# Tuning an antibody Fv against a SWIM-type domain protein

An aspartate on a helix of the target faces two arginines and a glutamate of the starting antibody, right beside a hydrophobic patch. The target is a SWIM-type domain-containing protein from Physalacriaceae, possibly just one domain of it.

Target: MPLSILQLADAIIDSVEPTGVTDDALHRLQAVFPDSLILAALDIIDRENVIKYETISGHVHYEVAGSTGTHTVNIGLSLGPASSFCSCPAYIYSVLLYKTHLMCKHVLAVRLAERIRVCNRRAMGQEELAVTLQHRYTNVS

Starting Fv: VH: QVQLVQSGAEVKKPGSSVKVSCKASGYIFGFYAYSWVRQAPGQGLEWIGGIRLFRGEINYNAKFQGRVTITVDKSTTTAYMELSSLRSEDTAVYFCARGGIVRFAGVLSVWGQGTTVTVSS VL: DIQMTQSPSSLSASVGDRVTITCKASQSISSFLAWYQQKPGKAPKFLIYAASTRASGVPDRFSGSGSGTDFTLTISSLQPEDFATYFCQQYYSSSLTFGQGTKLEIK

Computed backbone of the complex, before any changes:
């Protein structure tokens, strides 16, 4: 994919206001994404399937429930021009390998959910406790 | 520019059915939610049910469950509401309204002109 | 279902008055509340969503406030075109409910 197309897609996503996906924002998204991808991303968001995890160190990752399973999503990576990752087959084949898509539905859903501030947040106490217990058991062995 | 245009007034006998149409124009039909709301003479607004097209989910007010069917025809960008077993209490103006996207699906920002249904006994 | 109760049911006011309409939910609805204006023989007109955000083109004399269960619509200086019936509506649940309405009449 040309850098200018990916940069345009990122700019269009980043232009979405917290007040929601307006008619104008939707028309701009259609300039770079197929309708089926936008609909799939919106369905994920509407089902509240975008879960944001934050660690004590401030690292952020996402889990997205799909029809076939849960996928891990990272955004803001320093891995070249594509600063996003998803563990789903569509990301691997359509984005990375065949380069037929700018991003998978899971990455798009996470990006849009962040813009309109509708991610389900993982409780920091539960996350902190889980990390603490894992650290204890690893050190004992 | 965004419009919802409803079918014309109907006079019905008790026990019959009515099907009201709501034609959407000026935007992408499949991304939104649509609701049906009625208003009896001199009364307030009563939500009948709605559809979230982007996920194909239909919800009905329990009061109407079993008597109402909401359908869509995506090729004509038209939503329909059919109410069966009509009674005199169903005499009302029936509105369709467009909800927003995702968490704003219940925000009824665009309204049709209303369809008067009269059930005469 | 989430019950929405408006008060008052009706009120009379003069042009220039400040009027306040309240809406109470039977359970917390966060800020998922909308307000509508309806004139006789017309469809409702969307005024406010998210408890306090005005729709495009709505004059700034209309303001909304509240969260949880208690919400208020305020018209800071009543104009002749503001005489109408006002409805609150929750969209917290997928089953939408309206308040019974508040009729605002000219004194």
């Amino acid at each position: 994919m040309p850098l200018s197309i990916l940069q345009l897609a990122d700019a269009i996503i980043d232009s979405v206001e917290p007040t929601g996906v307006t008619d104008d924002a939707l028309h701009r998204l259609q300039a770079v994404f197929p309708d089926s991808l936008i609909l799939a991303a919106l369905d994920i968001i509407d089902r509240e399937n975008v879960i944001k995890y934050e660690t004590i160190s401030g690292h952020v990752h996402y889990e997205v429930a799909g029809s076939t399973g849960t996928h891990t999503v990272n955004i803001g990576l320093s891995l070249g021009p594509a600063s996003s990752f998803c563990s789903c087959p569509a990301y691997i084949y359509s984005v990375l390998l065949y380069k037929t898509h700018l991003m998978c539905k899971h990455v798009l859903a996470v990006r849009l959910a962040e813009r309109i501030r509708v991610c389900n947040r993982r409780a920091m106490g539960q996350e902190e406790l889980a990390v603490t217990l894992q650290h204890r058991y690893t050190n004992v062995s | 520019q965004v419009q919802l245009v409803q079918s014309g007034a109907e006079v019905k006998k008790p026990g019959s059915s009515v099907k009201v149409s709501c034609k959407a124009s000026g935007y992408i039909f499949g991304f939104y939610a649509y609701s049906w709301v009625r208003q009896a003479p001199g009364q307030g607004l009563e939500w009948i049910g709605g559809i979230r097209l982007f996920r194909g989910e239909i919800n009905y007010n329990a009061k109407f469950q079993g008597r109402v069917t909401i359908t869509v025809d995506k090729s004509t960008t038209t939503a329909y509401m059919e109410l069966s077993s009509l009674r005199s209490e169903d005499t009302a103006v029936y509105f369709c309204a467009r909800g927003g996207i995702v968490r704003f699906a219940g925000v009824l920002s665009v309204w049709g002109q209303g369809t008067t249904v009269t059930v005469s006994s | 279902d989430i019950q929405m109760t408006q008060s008052p049911s009706s009120l009379s006011a003069s042009v220039g008055d400040r009027v306040t309409i309240t809406c109470k939910a039977s359970q917390s609805i966060s800020s998922f509340l909308a307000w509508y204006q309806q004139k006789p023989g017309k469809a409702p007109k969307f005024l406010i969503y998210a408890a306090s955000t005005r729709a495009s083109g709505v004059p700034d004399r209309f303001s909304g406030s509240g969260s949880g269960t208690d919400f208020t619509l305020t018209i800071s200086s009543l104009q002749p075109e503001d005489f109408a019936t006002y409805f609150c509506q929750q969209y917290y649940s997928s089953s939408l409910t309206f308040g019974q309405g508040t009729k605002l009449e000219i004194k």

All structures here are computed, and every verdict on binding comes from a prediction about the interface, not a measurement. Binder residues are marked HC (heavy chain) or LC (light chain) and numbered sequentially along each chain. Unmarked residues, including that aspartate, D46, are the target's. The incumbent is the best design so far.

## HC R to S at position 55

Problem: In CDR-H2, HC R55 forms a salt bridge with D46 and hydrogen-bonds to its backbone, but lies against the positive R47. How does serine compare?

Solution: The modelled interface improves, and this variant becomes the incumbent. HC S55 hydrogen-bonds to D46 and, through its backbone, to R47. Relief from charge repulsion probably helps offset the lost salt bridge.

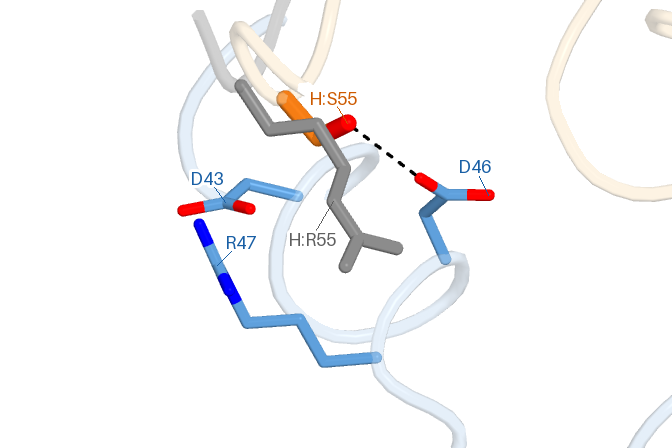
HC R to S at position 55 near D43, D46 and R47, with the old side chain gray, the new orange and target residues blue. These views use one predicted model apiece and draw its polar contacts as dashes; the text follows the consensus of the predictions, so the two can differ.

## HC F to T at position 31

Problem: HC F31, in CDR-H1, rests against L26, D35, I38, L39 and L42. What does threonine do here?

Solution: Predicted binding is far weaker, and the variant cannot be placed reliably on the target. Threonine is presumably too small and polar to cover this largely hydrophobic patch.

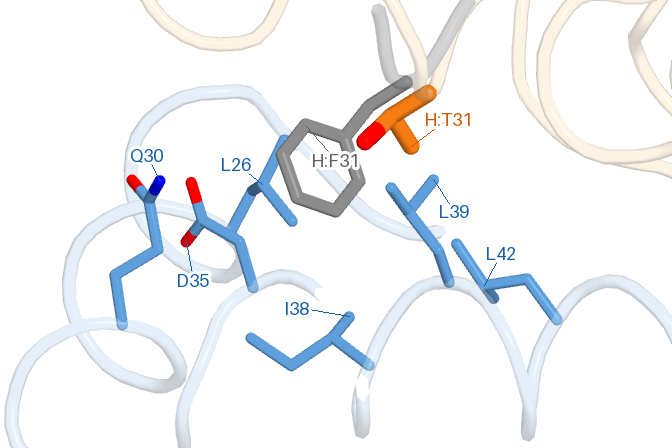
HC F to T at position 31, overlaid on the incumbent's pose beside L26, I38, L39 and L42.

## HC I to V at position 28 and Y to F at position 32

Problem: In CDR-H1, HC I28 touches L26 and H27, while HC Y32 touches L26 and hydrogen-bonds to D23. What follows from trimming both?

Solution: The variant ranks worse. Both residues still meet L26, but HC F32 lacks the hydroxyl that bonded to D23, and HC S55 loses D46. The missing hydroxyl is a plausible cause, though neither substitution is tested alone.

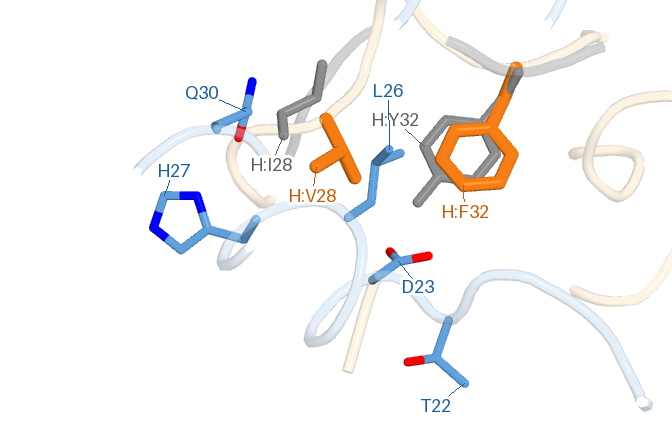
HC I to V at position 28 and Y to F at position 32, with D23, L26 and H27.

## HC S to H at position 55

Problem: HC S55 hydrogen-bonds to both D46 and R47. How does histidine fare?

Solution: It is a far poorer predicted binder. HC H55 bonds to D46, but the backbone bond to R47 disappears, and HC F54 leaves L42. With arginine also ranking below serine, this spot seems to suit a small side chain.

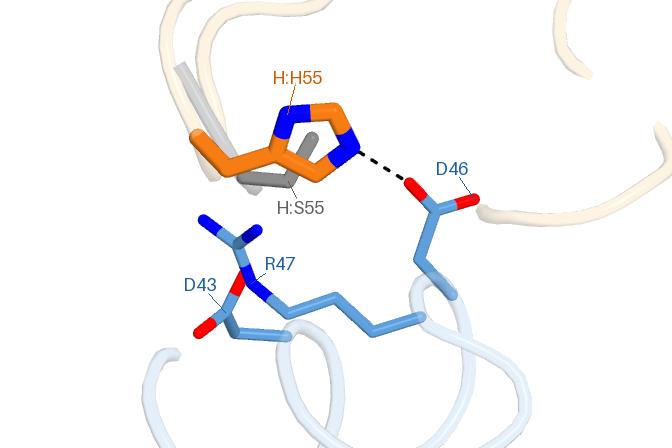
HC S to H at position 55, with D43, D46 and R47.

## HC R to K at position 52

Problem: HC R52, in CDR-H2, forms a salt bridge with D46. What happens when lysine supplies the charge?

Solution: The modelled interface deteriorates. The salt bridge survives, but HC S55 loses its backbone bond to R47. Arginine's broad, flat head may hold the loop in a way that charge alone cannot.

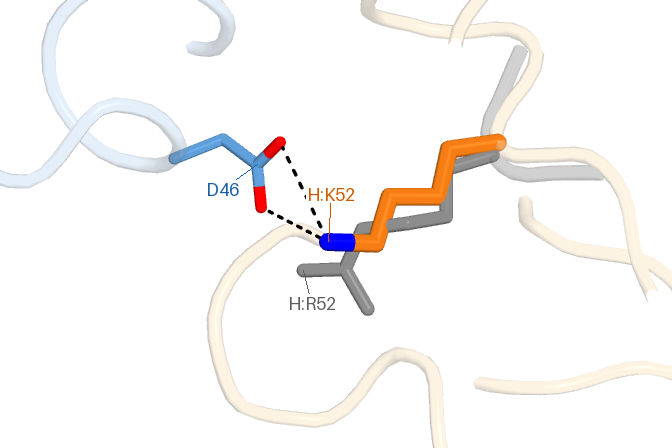
HC R to K at position 52, with D46.

## HC F to K at position 31

Problem: HC F31 covers the patch around L26 and L42, which includes the acidic D35. How does lysine compare?

Solution: The variant ranks far worse. The antibody adopts a different pose, with HC K31 forming a salt bridge with E48 and a hydrogen bond to N120. Burying a charge among the original leucines is probably too costly.

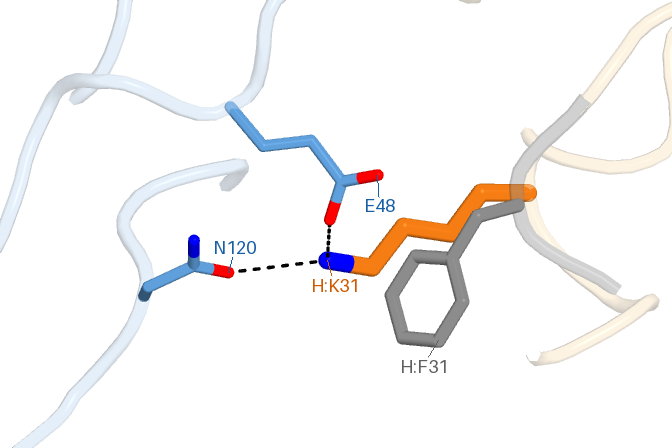
HC F to K at position 31 near E48 and N120, with the old binder overlaid on the new pose.

## HC F to Y at position 31 and F to N at position 54

Problem: HC F31 sits on the same patch, and HC F54, in CDR-H2, leans on L42 and D46. What if both become more polar?

Solution: The pair is predicted to impair binding greatly. HC Y31 keeps its packing and hydrogen-bonds to D35, while HC N54 bonds to D46 but leaves L42. HC S55 loses its hold on D46 and R47, which may explain the drop, but neither substitution can be singled out.

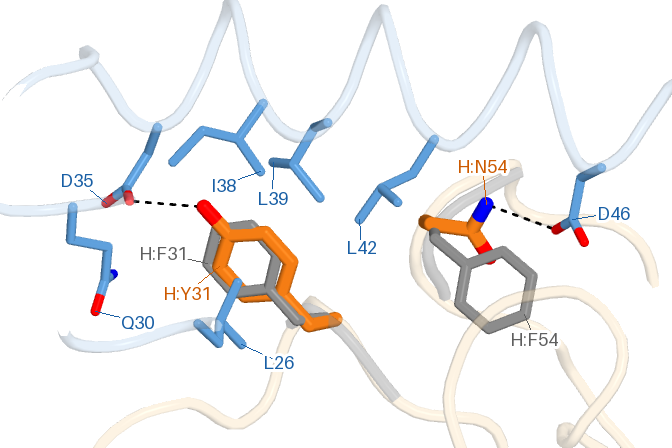
HC F to Y at position 31 and F to N at position 54, with L26, D35, L42 and D46.

## HC E to R at position 57

Problem: HC E57, in CDR-H2, lies close to D46. What does reversing its charge do?

Solution: Predicted binding is stronger, and the substitution joins HC S55 in the incumbent. HC R57 forms a salt bridge with D46 and hydrogen-bonds to its backbone. Turning repulsion into attraction apparently outweighs the nearness of R47.

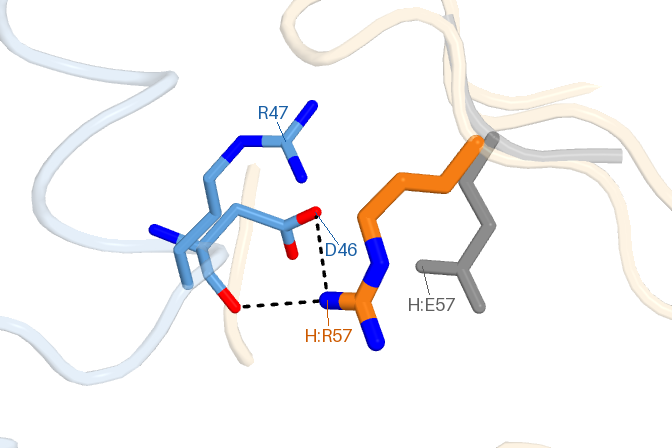
HC E to R at position 57, with D46 and R47.

## HC G to D at position 30 and F to N at position 104

Problem: HC G30, in CDR-H1, only grazes L39, and HC F104, in CDR-H3, lies on loop residues T19 and G20. How do two polar replacements fare?

Solution: This better predicted binder becomes the incumbent. HC D30 packs against L39, and HC N104 hydrogen-bonds to the T19 backbone, while LC Y49 loses its own bond to that backbone. Either substitution, or both, could supply the gain.

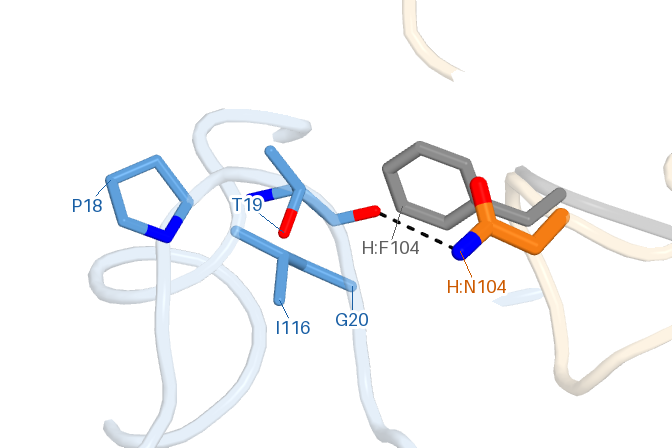
HC F to N at position 104, with P18, T19 and G20.

## HC F to A at position 54

Problem: HC F54 contacts L42 and D46. What happens without its ring?

Solution: The ranking is about the same, so the incumbent stays. HC A54 still reaches L42. HC R57 loses its salt bridge, but HC R103 gains hydrogen bonds to the backbone of P18 and T19, perhaps compensating.

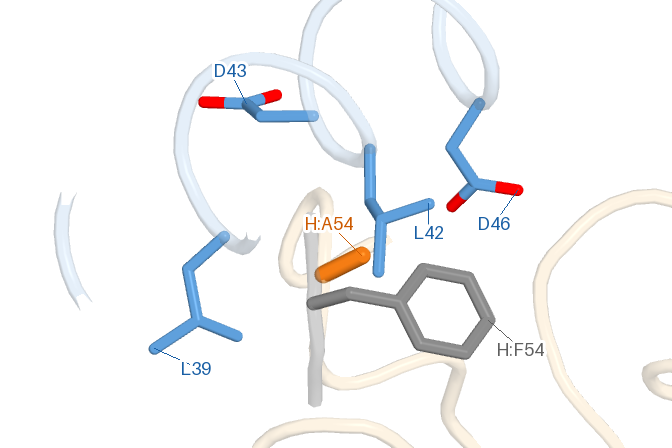
HC F to A at position 54, with L42 and D46.

## HC D to S at position 30

Problem: HC D30 rests against L39. How does uncharged serine compare?

Solution: Predicted binding hardly changes, and aspartate stays. HC S30 makes the same contact, suggesting that the charge is unimportant.

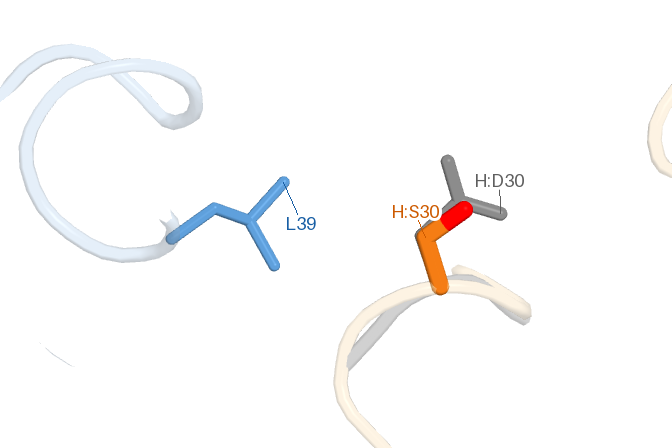
HC D to S at position 30, with L39.

## HC F to Y at position 54

Problem: The ring of HC F54 meets L42 and D46. What does adding a hydroxyl do?

Solution: The variant ranks about level and is not carried forward. HC Y54 keeps both contacts, and its hydroxyl appears to find no partner.

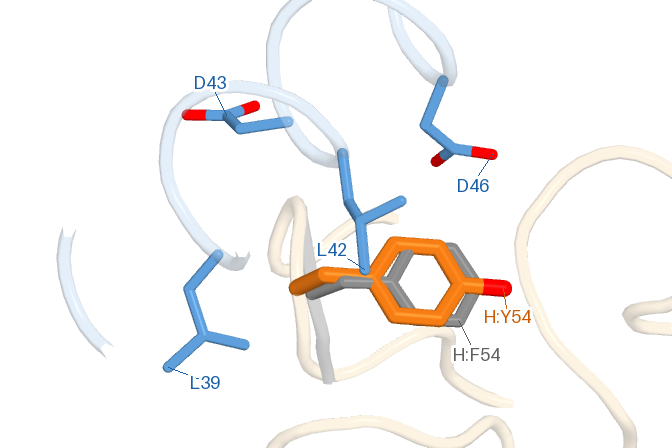
HC F to Y at position 54, with L42 and D46.

## HC D to Y at position 30

Problem: HC D30 touches only L39. What does a large aromatic residue do there?

Solution: Predicted binding holds steady, and the incumbent remains. HC Y30 keeps L39 and adds a hydrogen bond to D35. The contacts do not explain why this brings no gain.

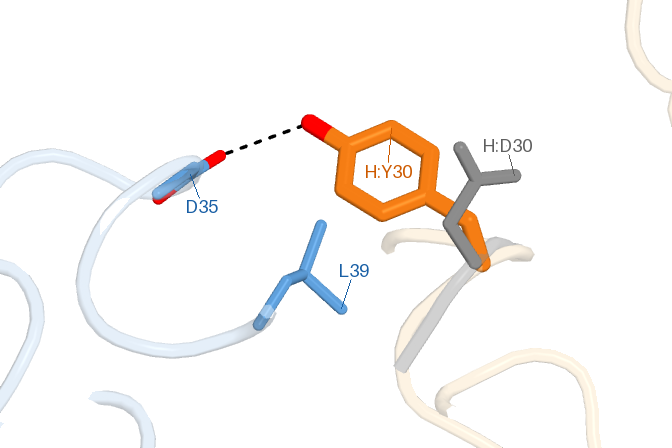
HC D to Y at position 30, with D35 and L39.

## LC A to S at position 50

Problem: LC A50, in CDR-L2, sits against T19. How does serine fare?

Solution: The modelled interface is about as good, and alanine is kept. LC S50 touches T19 too, probably because the two side chains are similar in size.

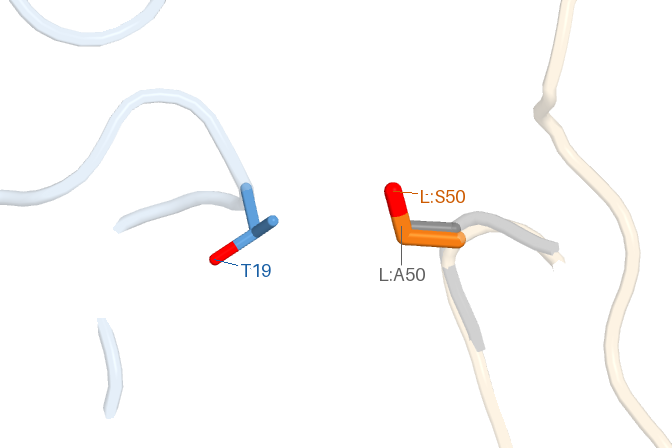
LC A to S at position 50, with T19.

## HC V to G at position 102 and LC Y to L at position 49

Problem: HC V102, in CDR-H3, nestles against L42, I45 and D46, while the framework residue LC Y49 touches and hydrogen-bonds to T19. What if both shrink?

Solution: Predicted binding is weaker. HC G102 merely brushes D46, and LC L49 scarcely reaches T19. Lost packing and the lost hydrogen bond may both matter, but their shares cannot be separated.

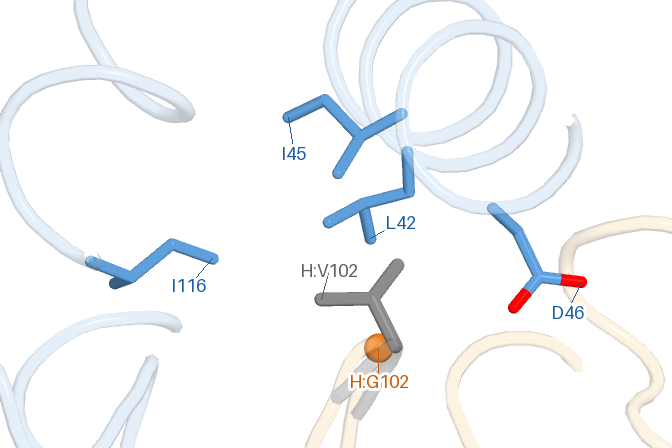
HC V to G at position 102, with L42, I45 and D46.

## The overall best and what the target wants

The best design carries HC D30, HC S55, HC R57 and HC N104. It ranks far better than the start, and its interface is predicted with confidence.

Final Fv: VH: QVQLVQSGAEVKKPGSSVKVSCKASGYIFDFYAYSWVRQAPGQGLEWIGGIRLFSGRINYNAKFQGRVTITVDKSTTTAYMELSSLRSEDTAVYFCARGGIVRNAGVLSVWGQGTTVTVSS VL: DIQMTQSPSSLSASVGDRVTITCKASQSISSFLAWYQQKPGKAPKFLIYAASTRASGVPDRFSGSGSGTDFTLTISSLQPEDFATYFCQQYYSSSLTFGQGTKLEIK

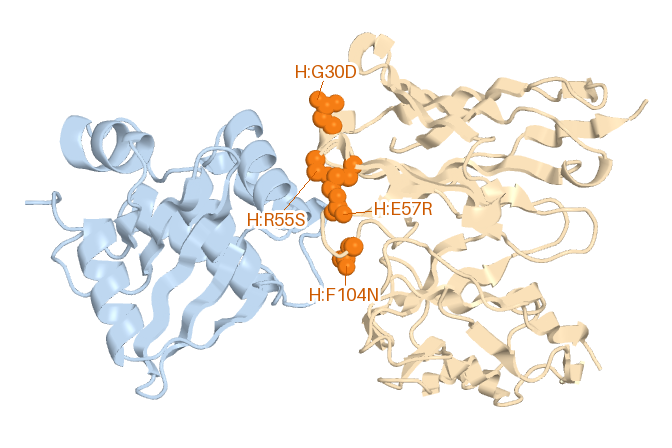
The final complex, with the target pale blue, the binder pale orange and side chains that differ from the start as orange spheres.

The predictions favor phenylalanine at HC 31 on the patch of L26, I38, L39 and L42. Around D46, they favor arginines at HC 52 and HC 57, with a small serine at HC 55 beside R47. Paired substitutions give less certain support to HC Y32 bonding D23, HC V102 covering L42 and I45, and HC N104 and LC Y49 bonding T19. HC 30, HC 54 and LC 50 tolerate the substitutions tried singly.

They disfavor threonine or lysine at HC 31, lysine at HC 52, bulk at HC 55, and a negative charge at HC 57 facing D46.